A lone tryptophan sits at one side of this binding site on acetate-CoA ligase from Neisseria shayeganii. Beyond it lie hydrophobic strand residues, a loop with exposed backbone, and an alanine-rich helix.

The target, possibly one domain of the enzyme: MIKVHKDGQYLIVHESTEQGHAKLGWNVVERDLPDEAEAMPLDPHKLGTAALKAELAARQIEVPEGAKKADLVALLEAALAAEGGGHD

The starting minibinder, 77 residues long: MKKKKIDIAQVYRLVQRIYRRFYKMSPKTFLKILKALLEELEDIEKSNGSSPEVKKVKQLLEDLEEFFEDYAREKRR

The predicted pose of the binder on its target:
């Protein structure tokens, strides 16, 4: 992974996207970052329905038709729990 | 009294996660995510107004959208 900077903002992105980011004005400030950079914690209860759907889509989790926010929160919480380690 | 309020900081963290992962996403999945996040920002603007934090996240999404358009152009030649 590489770290890029623009206008006081930092992102970690895959090196294959370096040139695309450079075209948009991002500058590489660090290289050879581990793929397992710590994921920032998310609180699903503080996301809206649209953002919950976005994260579920990024995880390839199907969203049921007519799902309520509580359903989306439960799905994302389950996914985060599986990601963060085993549950007894 | 606390209401279930969208936290712009959580949305920002989500956008940073998307930037890390989008290189391996299909174009269809990517566009779905982008549309959803722009919708989220509109909802935040309606309830909280346009804050500097909202503008920063919106700028990140606009950059990501522009990245995708350039990528799509290169694929078509």
């Amino acid at each position: 992974m590489i770290k890029v900077h623009k206008d006081g903002q930092y992102l970690i992105v895959h090196e294959s996207t370096e040139q695309g980011h450079a075209k948009l004005g991002w500058n590489v400030v660090e290289r050879d970052l581990p793929d397992e950079a710590e994921a920032m914690p998310l609180d699903p209860h503080k996301l809206g329905t649209a953002a919950l759907k976005a994260e579920l889509a990024a995880r390839q989790i199907e969203v049921p038709e007519g799902a309520k926010k509580a359903d989306l929160v439960a799905l994302l919480e389950a996914a985060l729990a599986a990601e963060g380690g085993g549950h007894d | 009294m606390k209401k279930k309020k969208i936290d712009i900081a959580q949305v920002y963290r989500l956008v940073q996660r998307i930037y890390r992962r989008f290189y391996k996403m299909s174009p269809k999945t990517f566009l779905k995510i982008l549309k959803a996040l722009l919708e989220e920002l509109e909802d935040i603007e309606k309830s909280n107004g346009s804050s500097p934090e909202v503008k920063k996240v919106k700028q990140l999404l606009e950059d990501l959208e522009e990245f995708f358009e350039d990528y799509a152009r290169e694929k078509r030649r």

All structures and outcomes here are computed, with nothing measured in a lab. Each design mutates the parent sequence, meaning the best binder so far.

Problem: Binder I6 touches target G48, A36 meets target A50 and A54, and F67 covers target T17, G20, H21 and L24. In which direction does I6V+A36F+F67M push predicted binding?

Solution: Upward, and this becomes the parent sequence. V6 meets target L47, F36 lies against target K53 and A54, and M67 keeps its predecessor's partners except T17. The new ring may cover the target helix better than alanine, though no mutation is tested alone.

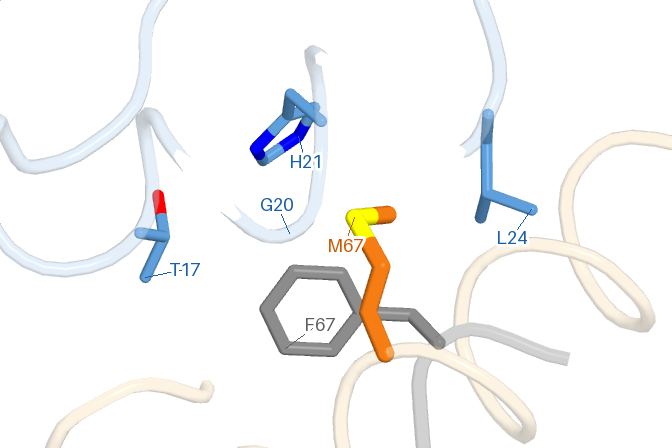
F67M beside target T17, G20, H21 and L24, with the old side chain gray, the new one orange and target residues blue. Here and below, any dashes link polar atoms that lie close in one sampled model; the text follows the consensus of the predictions, so the two can differ.

Problem: M1, at the binder's tip, has no lasting target contact. Can M1S be regarded as beneficial for engaging the target?

Solution: No, it is predicted to be detrimental. S1 makes no lasting contact either. Binder L14 loses target L47 and binder R20 changes backbone partners, but nothing clearly links these shifts to serine.

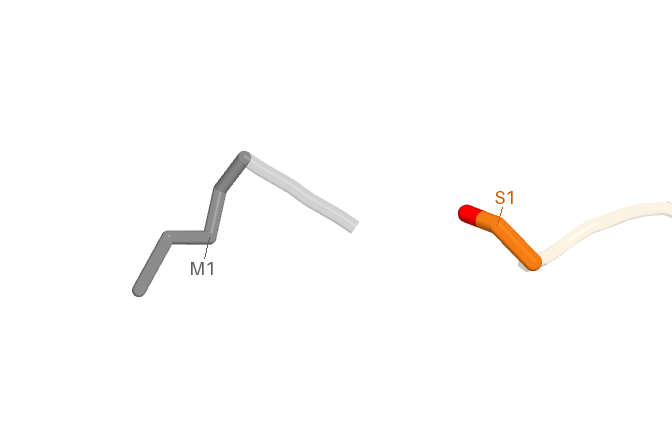
M1S, with the old binder laid onto the new pose and no target residue close enough to draw.

Problem: Binder R20 hydrogen-bonds to the backbone of target D35 and A37, F22 touches target T17 and H21, and D70 grazes target K23. Does R20E+F22Y+D70E reduce affinity?

Solution: Yes, predicted affinity falls. E20 rests against target I12, Y22 keeps only target T17, and E70 has no steady partner. Glutamate cannot donate arginine's hydrogen bonds and may be unwelcome beside this acidic target loop.

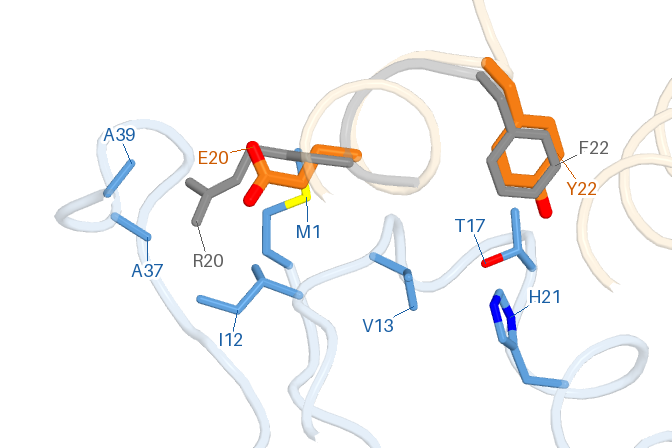
R20E+F22Y near target I12, T17, H21 and A37.

Problem: Binder K4 and L31 have no regular target partners, while I33, in the second helix, meets target A54, A57 and A58. Is K4G+L31R+I33V worth it?

Solution: Probably, yes. A gain in binding is predicted, and all three join the parent sequence. G4 brushes target K69, R31 stays unengaged, and V33 keeps target A57 and A58. These contacts leave the gain unexplained.

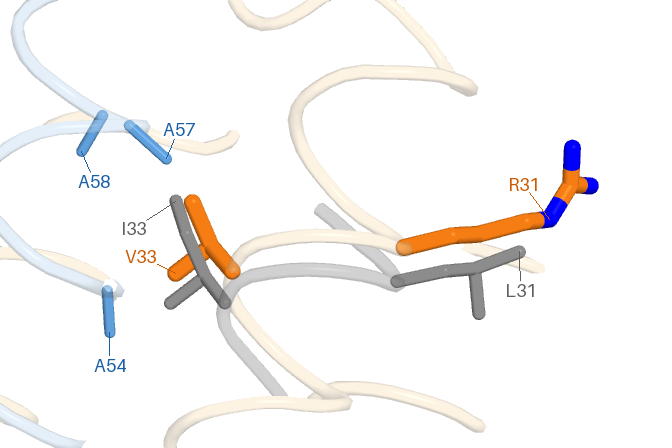
I33V+L31R with target A54, A57 and A58.

Problem: Binder R13 touches target M40 and bonds to target P41's backbone. Binder F22 meets target T17 and H21, and F36 meets target K53 and A54. Which way does R13Y+F22H+F36I push binding?

Solution: Sharply downward, in the prediction. Y13 touches target M40 and P41 without the hydrogen bond, H22 loses target H21, and I36 trades target K53 for A50. Binder R21's salt bridge to target E55 also goes, so several losses may add up.

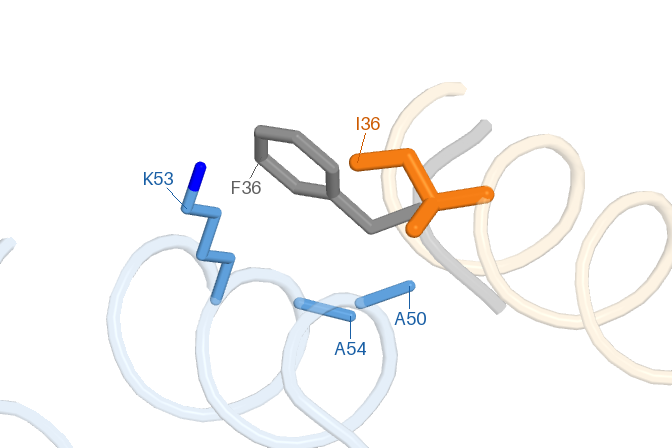
F36I beside target A50, K53 and A54.

Problem: Q10, in the binder's first helix, nestles among target L42, D43, K46 and L47, hydrogen-bonding to D43's backbone. Can Q10V be considered beneficial?

Solution: No, it is highly detrimental to modelled binding. V10 only skims target L47, and binder V6 and D7 lose their hold on the same loop. Short, branched valine probably lacks both the reach and the polar tip needed here.

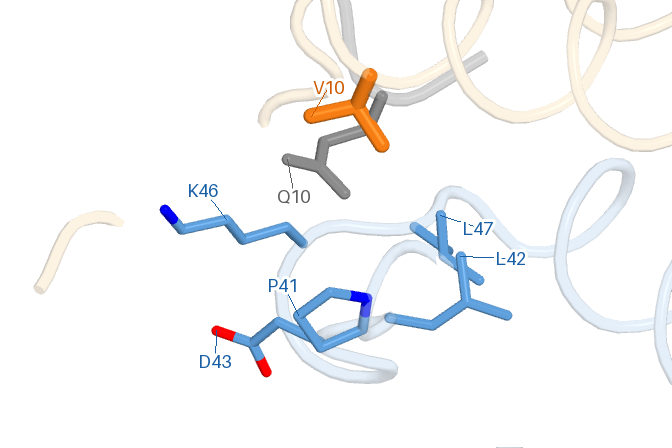
Q10V with target L42, D43, K46 and L47.

Problem: Q10R puts a longer, charged side chain where the binder's glutamine bonds to target D43. Does it reduce affinity?

Solution: Yes, predicted affinity drops steeply. R10 finds no stable partner, and binder V6 and D7 again release the target loop. With valine also faring badly, the site seems to suit glutamine's particular size and neutral amide.

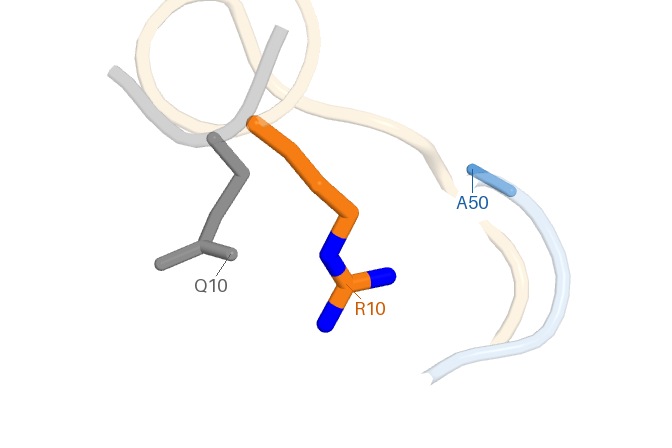
Q10R near target A50, with the old binder laid onto the new pose.

Problem: Binder D7 pairs backbone to backbone with target K46, F22 contacts target T17 and H21, and F36 contacts target K53 and A54. Is D7Q+F22Y+F36Y worth making?

Solution: Probably not; binding is predicted to fall a long way. Both tyrosines keep the old partners, and Y36 adds target A57. However, Q7 loses the backbone bond and binder Q10 loses packing against target L42 and D43, suggesting a loosened grip on the loop.

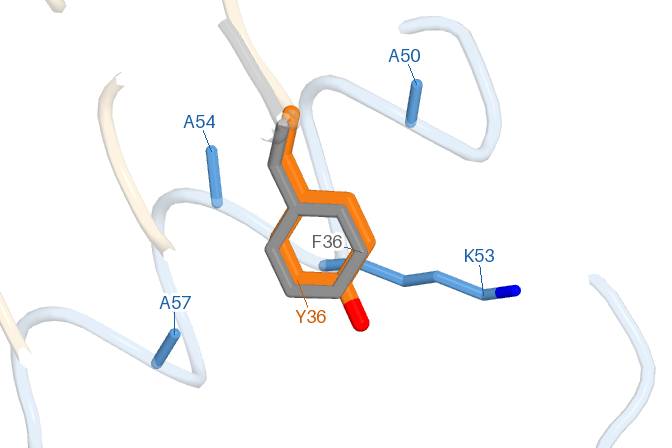
F36Y against target A50, K53, A54 and A57.

Problem: Binder R17 bonds to target M40's backbone, touches target L42 and sits near the like charge of target R59. Does R17K reduce affinity?

Solution: No, predicted affinity stays about level, and the parent sequence stands. K17 keeps target L42 but loses both the hydrogen bond and the close approach to R59. The bond may be dispensable, or reduced repulsion may offset its loss.

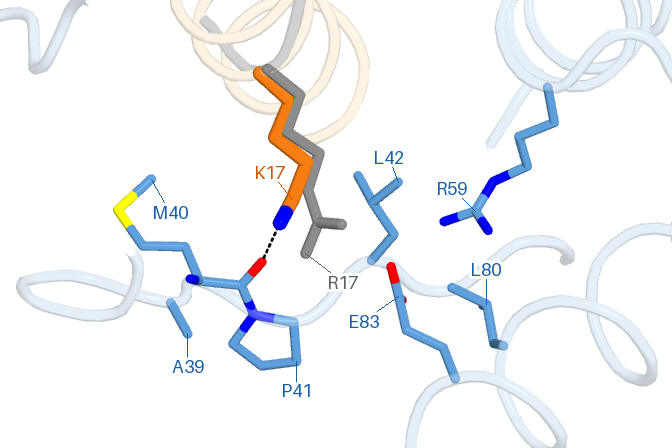
R17K near target M40, L42 and R59.

Problem: Binder L14 touches target L47, A51 and E55, V33 meets target A57 and A58, and E40 bonds to the backbone of target G48, A50 and A51. Is L14N+V33A+E40R worth it?

Solution: Probably not; much weaker binding is expected. The pose shifts and none of the new residues holds a contact. Glutamate suits the exposed backbone NH groups at a helix's start, so arginine is a likely mismatch, while the other mutations remove hydrophobic surface.

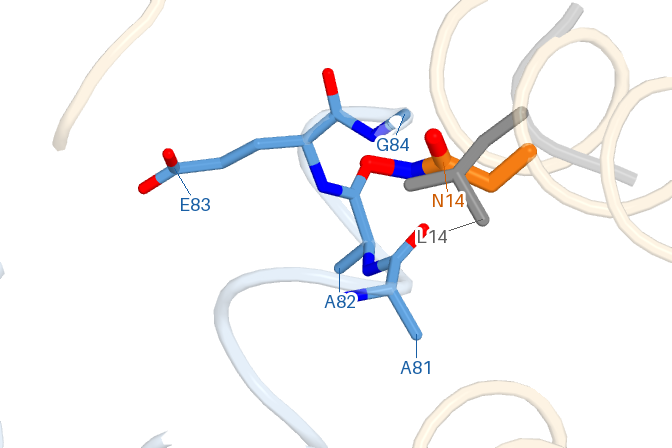
L14N near target A81, A82, E83 and G84, with the old binder laid onto the new pose.

Problem: Binder I18 grazes target E55 and A58, E40 caps the target helix at G48, A50 and A51, and D63 touches target L24. In which direction does I18V+E40D+D63Q push binding?

Solution: Far downward, as modelled. V18 loses contact, D40 keeps its backbone bond only to target A51, and binder D7 releases target K46, although Q63 gains a hydrogen bond to target W26. Aspartate may be too short despite its matching charge, but its effect is not isolated.

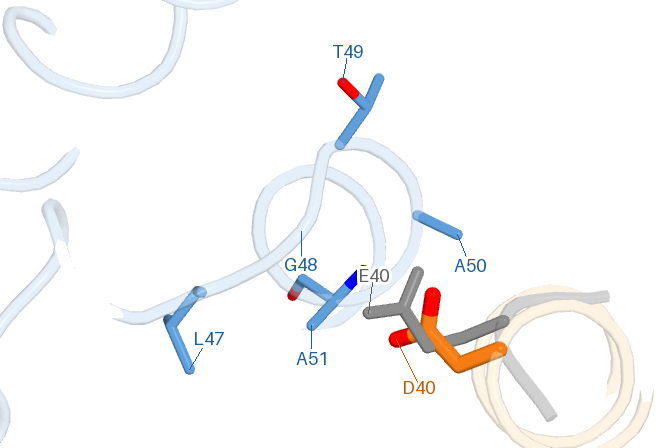
E40D beside target G48, T49, A50 and A51.

Problem: D63, in the binder's third helix, leans on target L24. Can D63N be regarded as beneficial?

Solution: No, it is inconsequential for predicted binding and is not kept. N63 lightly brushes target K6 and L24, which suggests the negative charge contributes little here.

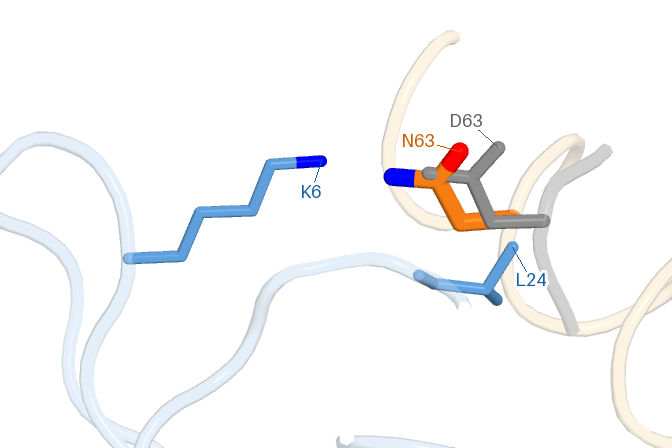
D63N with target K6 and L24.

Problem: Binder Y19 covers target L11, V13 and H21, Y23 touches target M1 and H14, and F36 meets target K53 and A54. Where does Y19R+Y23Q+F36I send predicted binding?

Solution: Steeply downward. The binder can no longer be placed reliably, so its new contacts are unknown. Removing three aromatic rings plausibly strips away too much packing surface.

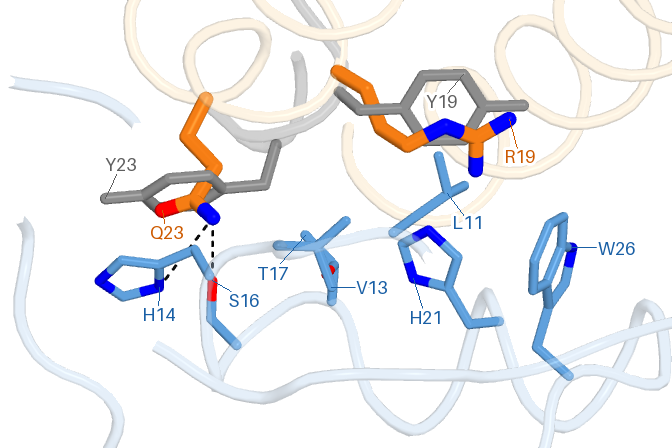
Y19R+Y23Q with target L11, V13, H14 and H21.

Problem: Binder R17 engages target M40 and L42, Y19 lies over target L11, V13 and H21, and E74 has no steady partner. Is R17T+Y19L+E74Q beneficial for engagement?

Solution: No, it is computed to be detrimental. T17 just reaches target M40, L19 keeps only target L11, and Q74 remains free. The smaller side chains at 17 and 19 probably leave this surface less well covered.

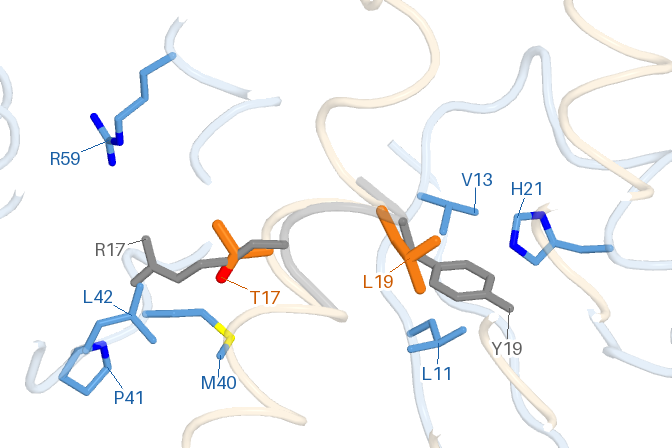
R17T+Y19L near target L11, V13, H21, M40 and L42.

Problem: Binder L14 fits against target L47, A51 and E55, while I18, a turn away, skims target E55 and A58. Binder D63 touches target L24. Does L14Y+I18Y+D63V reduce affinity?

Solution: Yes, the predicted loss is large, and no trustworthy pose emerges. The bulky tyrosines may crowd the target helix, though there are no contacts to confirm it.

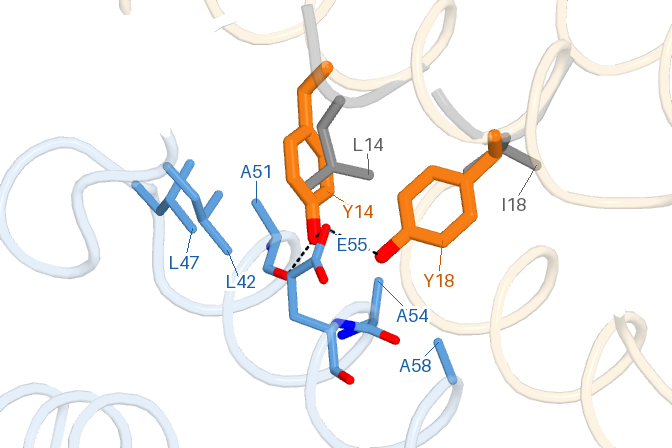
L14Y+I18Y with target L47, A51, E55 and A58.

Problem: Binder R13 and R17 bond to the target backbone at P41 and M40 respectively, as binder E40 does at G48, A50 and A51. Is R13Q+R17F+E40K worth a try?

Solution: Probably not; binding is predicted to plunge. The binder shifts, bringing Q13 to target I61 and E62 and F17 to target R59, A79, A82 and E83, while K40 has no partner. Losing the original backbone bonds together probably unseats it.

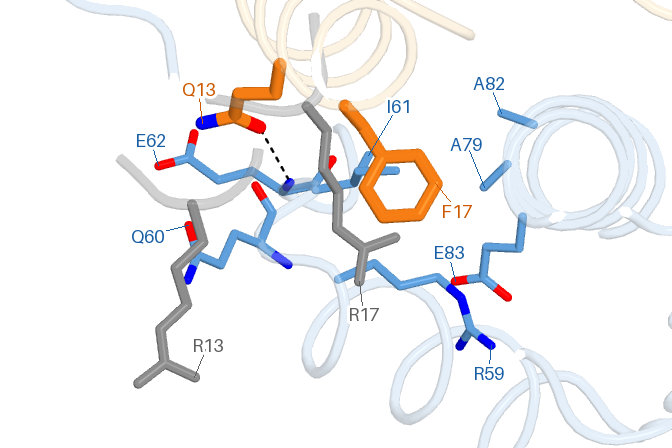
R17F+R13Q among target R59, I61, E62, A79, A82 and E83.

Problem: Binder M1 still has no lasting target contact, in a parent sequence that now carries K4G+L31R+I33V. In which direction does M1S push binding here?

Solution: Upward, by prediction, and it is kept. S1 also stays unengaged, so the contacts offer no explanation. Since the same mutation hurt earlier, its effect may depend on the surrounding sequence or reflect variation between predictions.

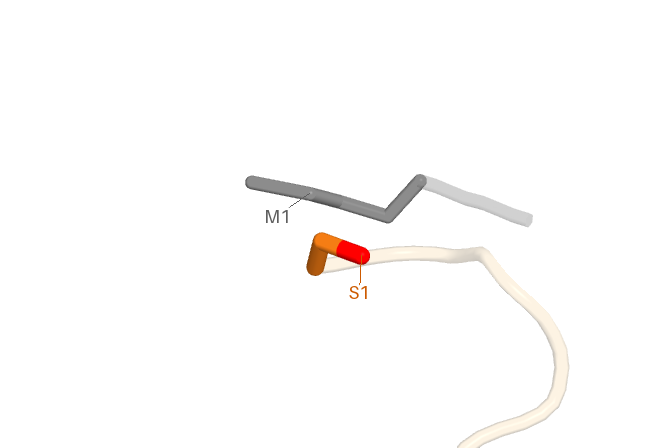
M1S, with the old binder overlaid on the new pose and no target residue within drawing range.

Problem: Binder Y19 covers target L11, V13 and H21, R20 engages target I12 and A37, and R21 forms a salt bridge with target E55. Can Y19I+R20H+R21Y be regarded as beneficial?

Solution: No, it is detrimental to predicted binding. I19 keeps only target L11, and Y21 gives up the salt bridge for glancing contact with target A37 and E38. H20 gains a bond to target I12's backbone, apparently too little to compensate.

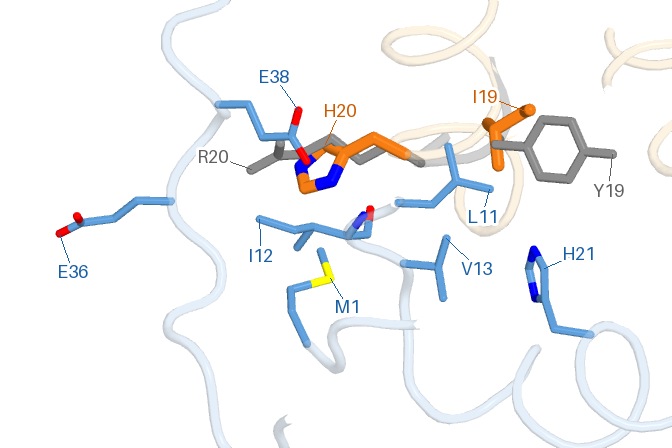
R20H+Y19I near target L11, I12, V13, H21 and E38.

The best design carries M1S+K4G+I6V+L31R+I33V+A36F+F67M. It is predicted to bind far better than the start, with a confidently modelled interface.

Its sequence: SKKGKVDIAQVYRLVQRIYRRFYKMSPKTFRKVLKFLLEELEDIEKSNGSSPEVKKVKQLLEDLEEMFEDYAREKRR

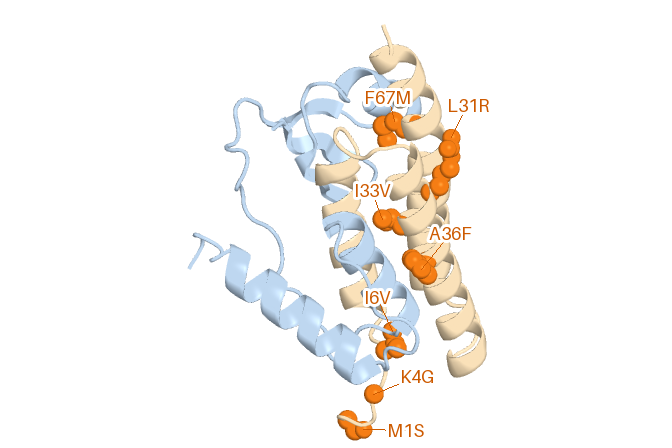
The final complex, with the target pale blue, the binder pale orange and side chains that differ from the start as orange spheres.

For this target, the predictions favor a binder that grips exposed backbone. The clearest case is glutamine at binder position 10, tucked into the target loop around D43, with binder D7 holding target K46 nearby. Combined mutations also point to glutamate at 40 to cap the target helix, and to arginines at 13, 20 and 21. Position 17 accepts arginine or lysine, and 63 accepts aspartate or asparagine.

Around these polar anchors, the favored binder has fitted hydrophobic packing: leucine at 14, tyrosine at 19 over the target strand, and aromatic rings at 22 and 23. Valine at 33 and phenylalanine at 36 face the alanine-rich helix, and methionine at 67 meets target H21 and L24, though each arrives alongside other mutations. The predictions argue against replacing binder Q10 with valine or arginine and, less directly, against shortening E40 or reversing its charge, making L14 polar or bulky, or removing the ring from Y19.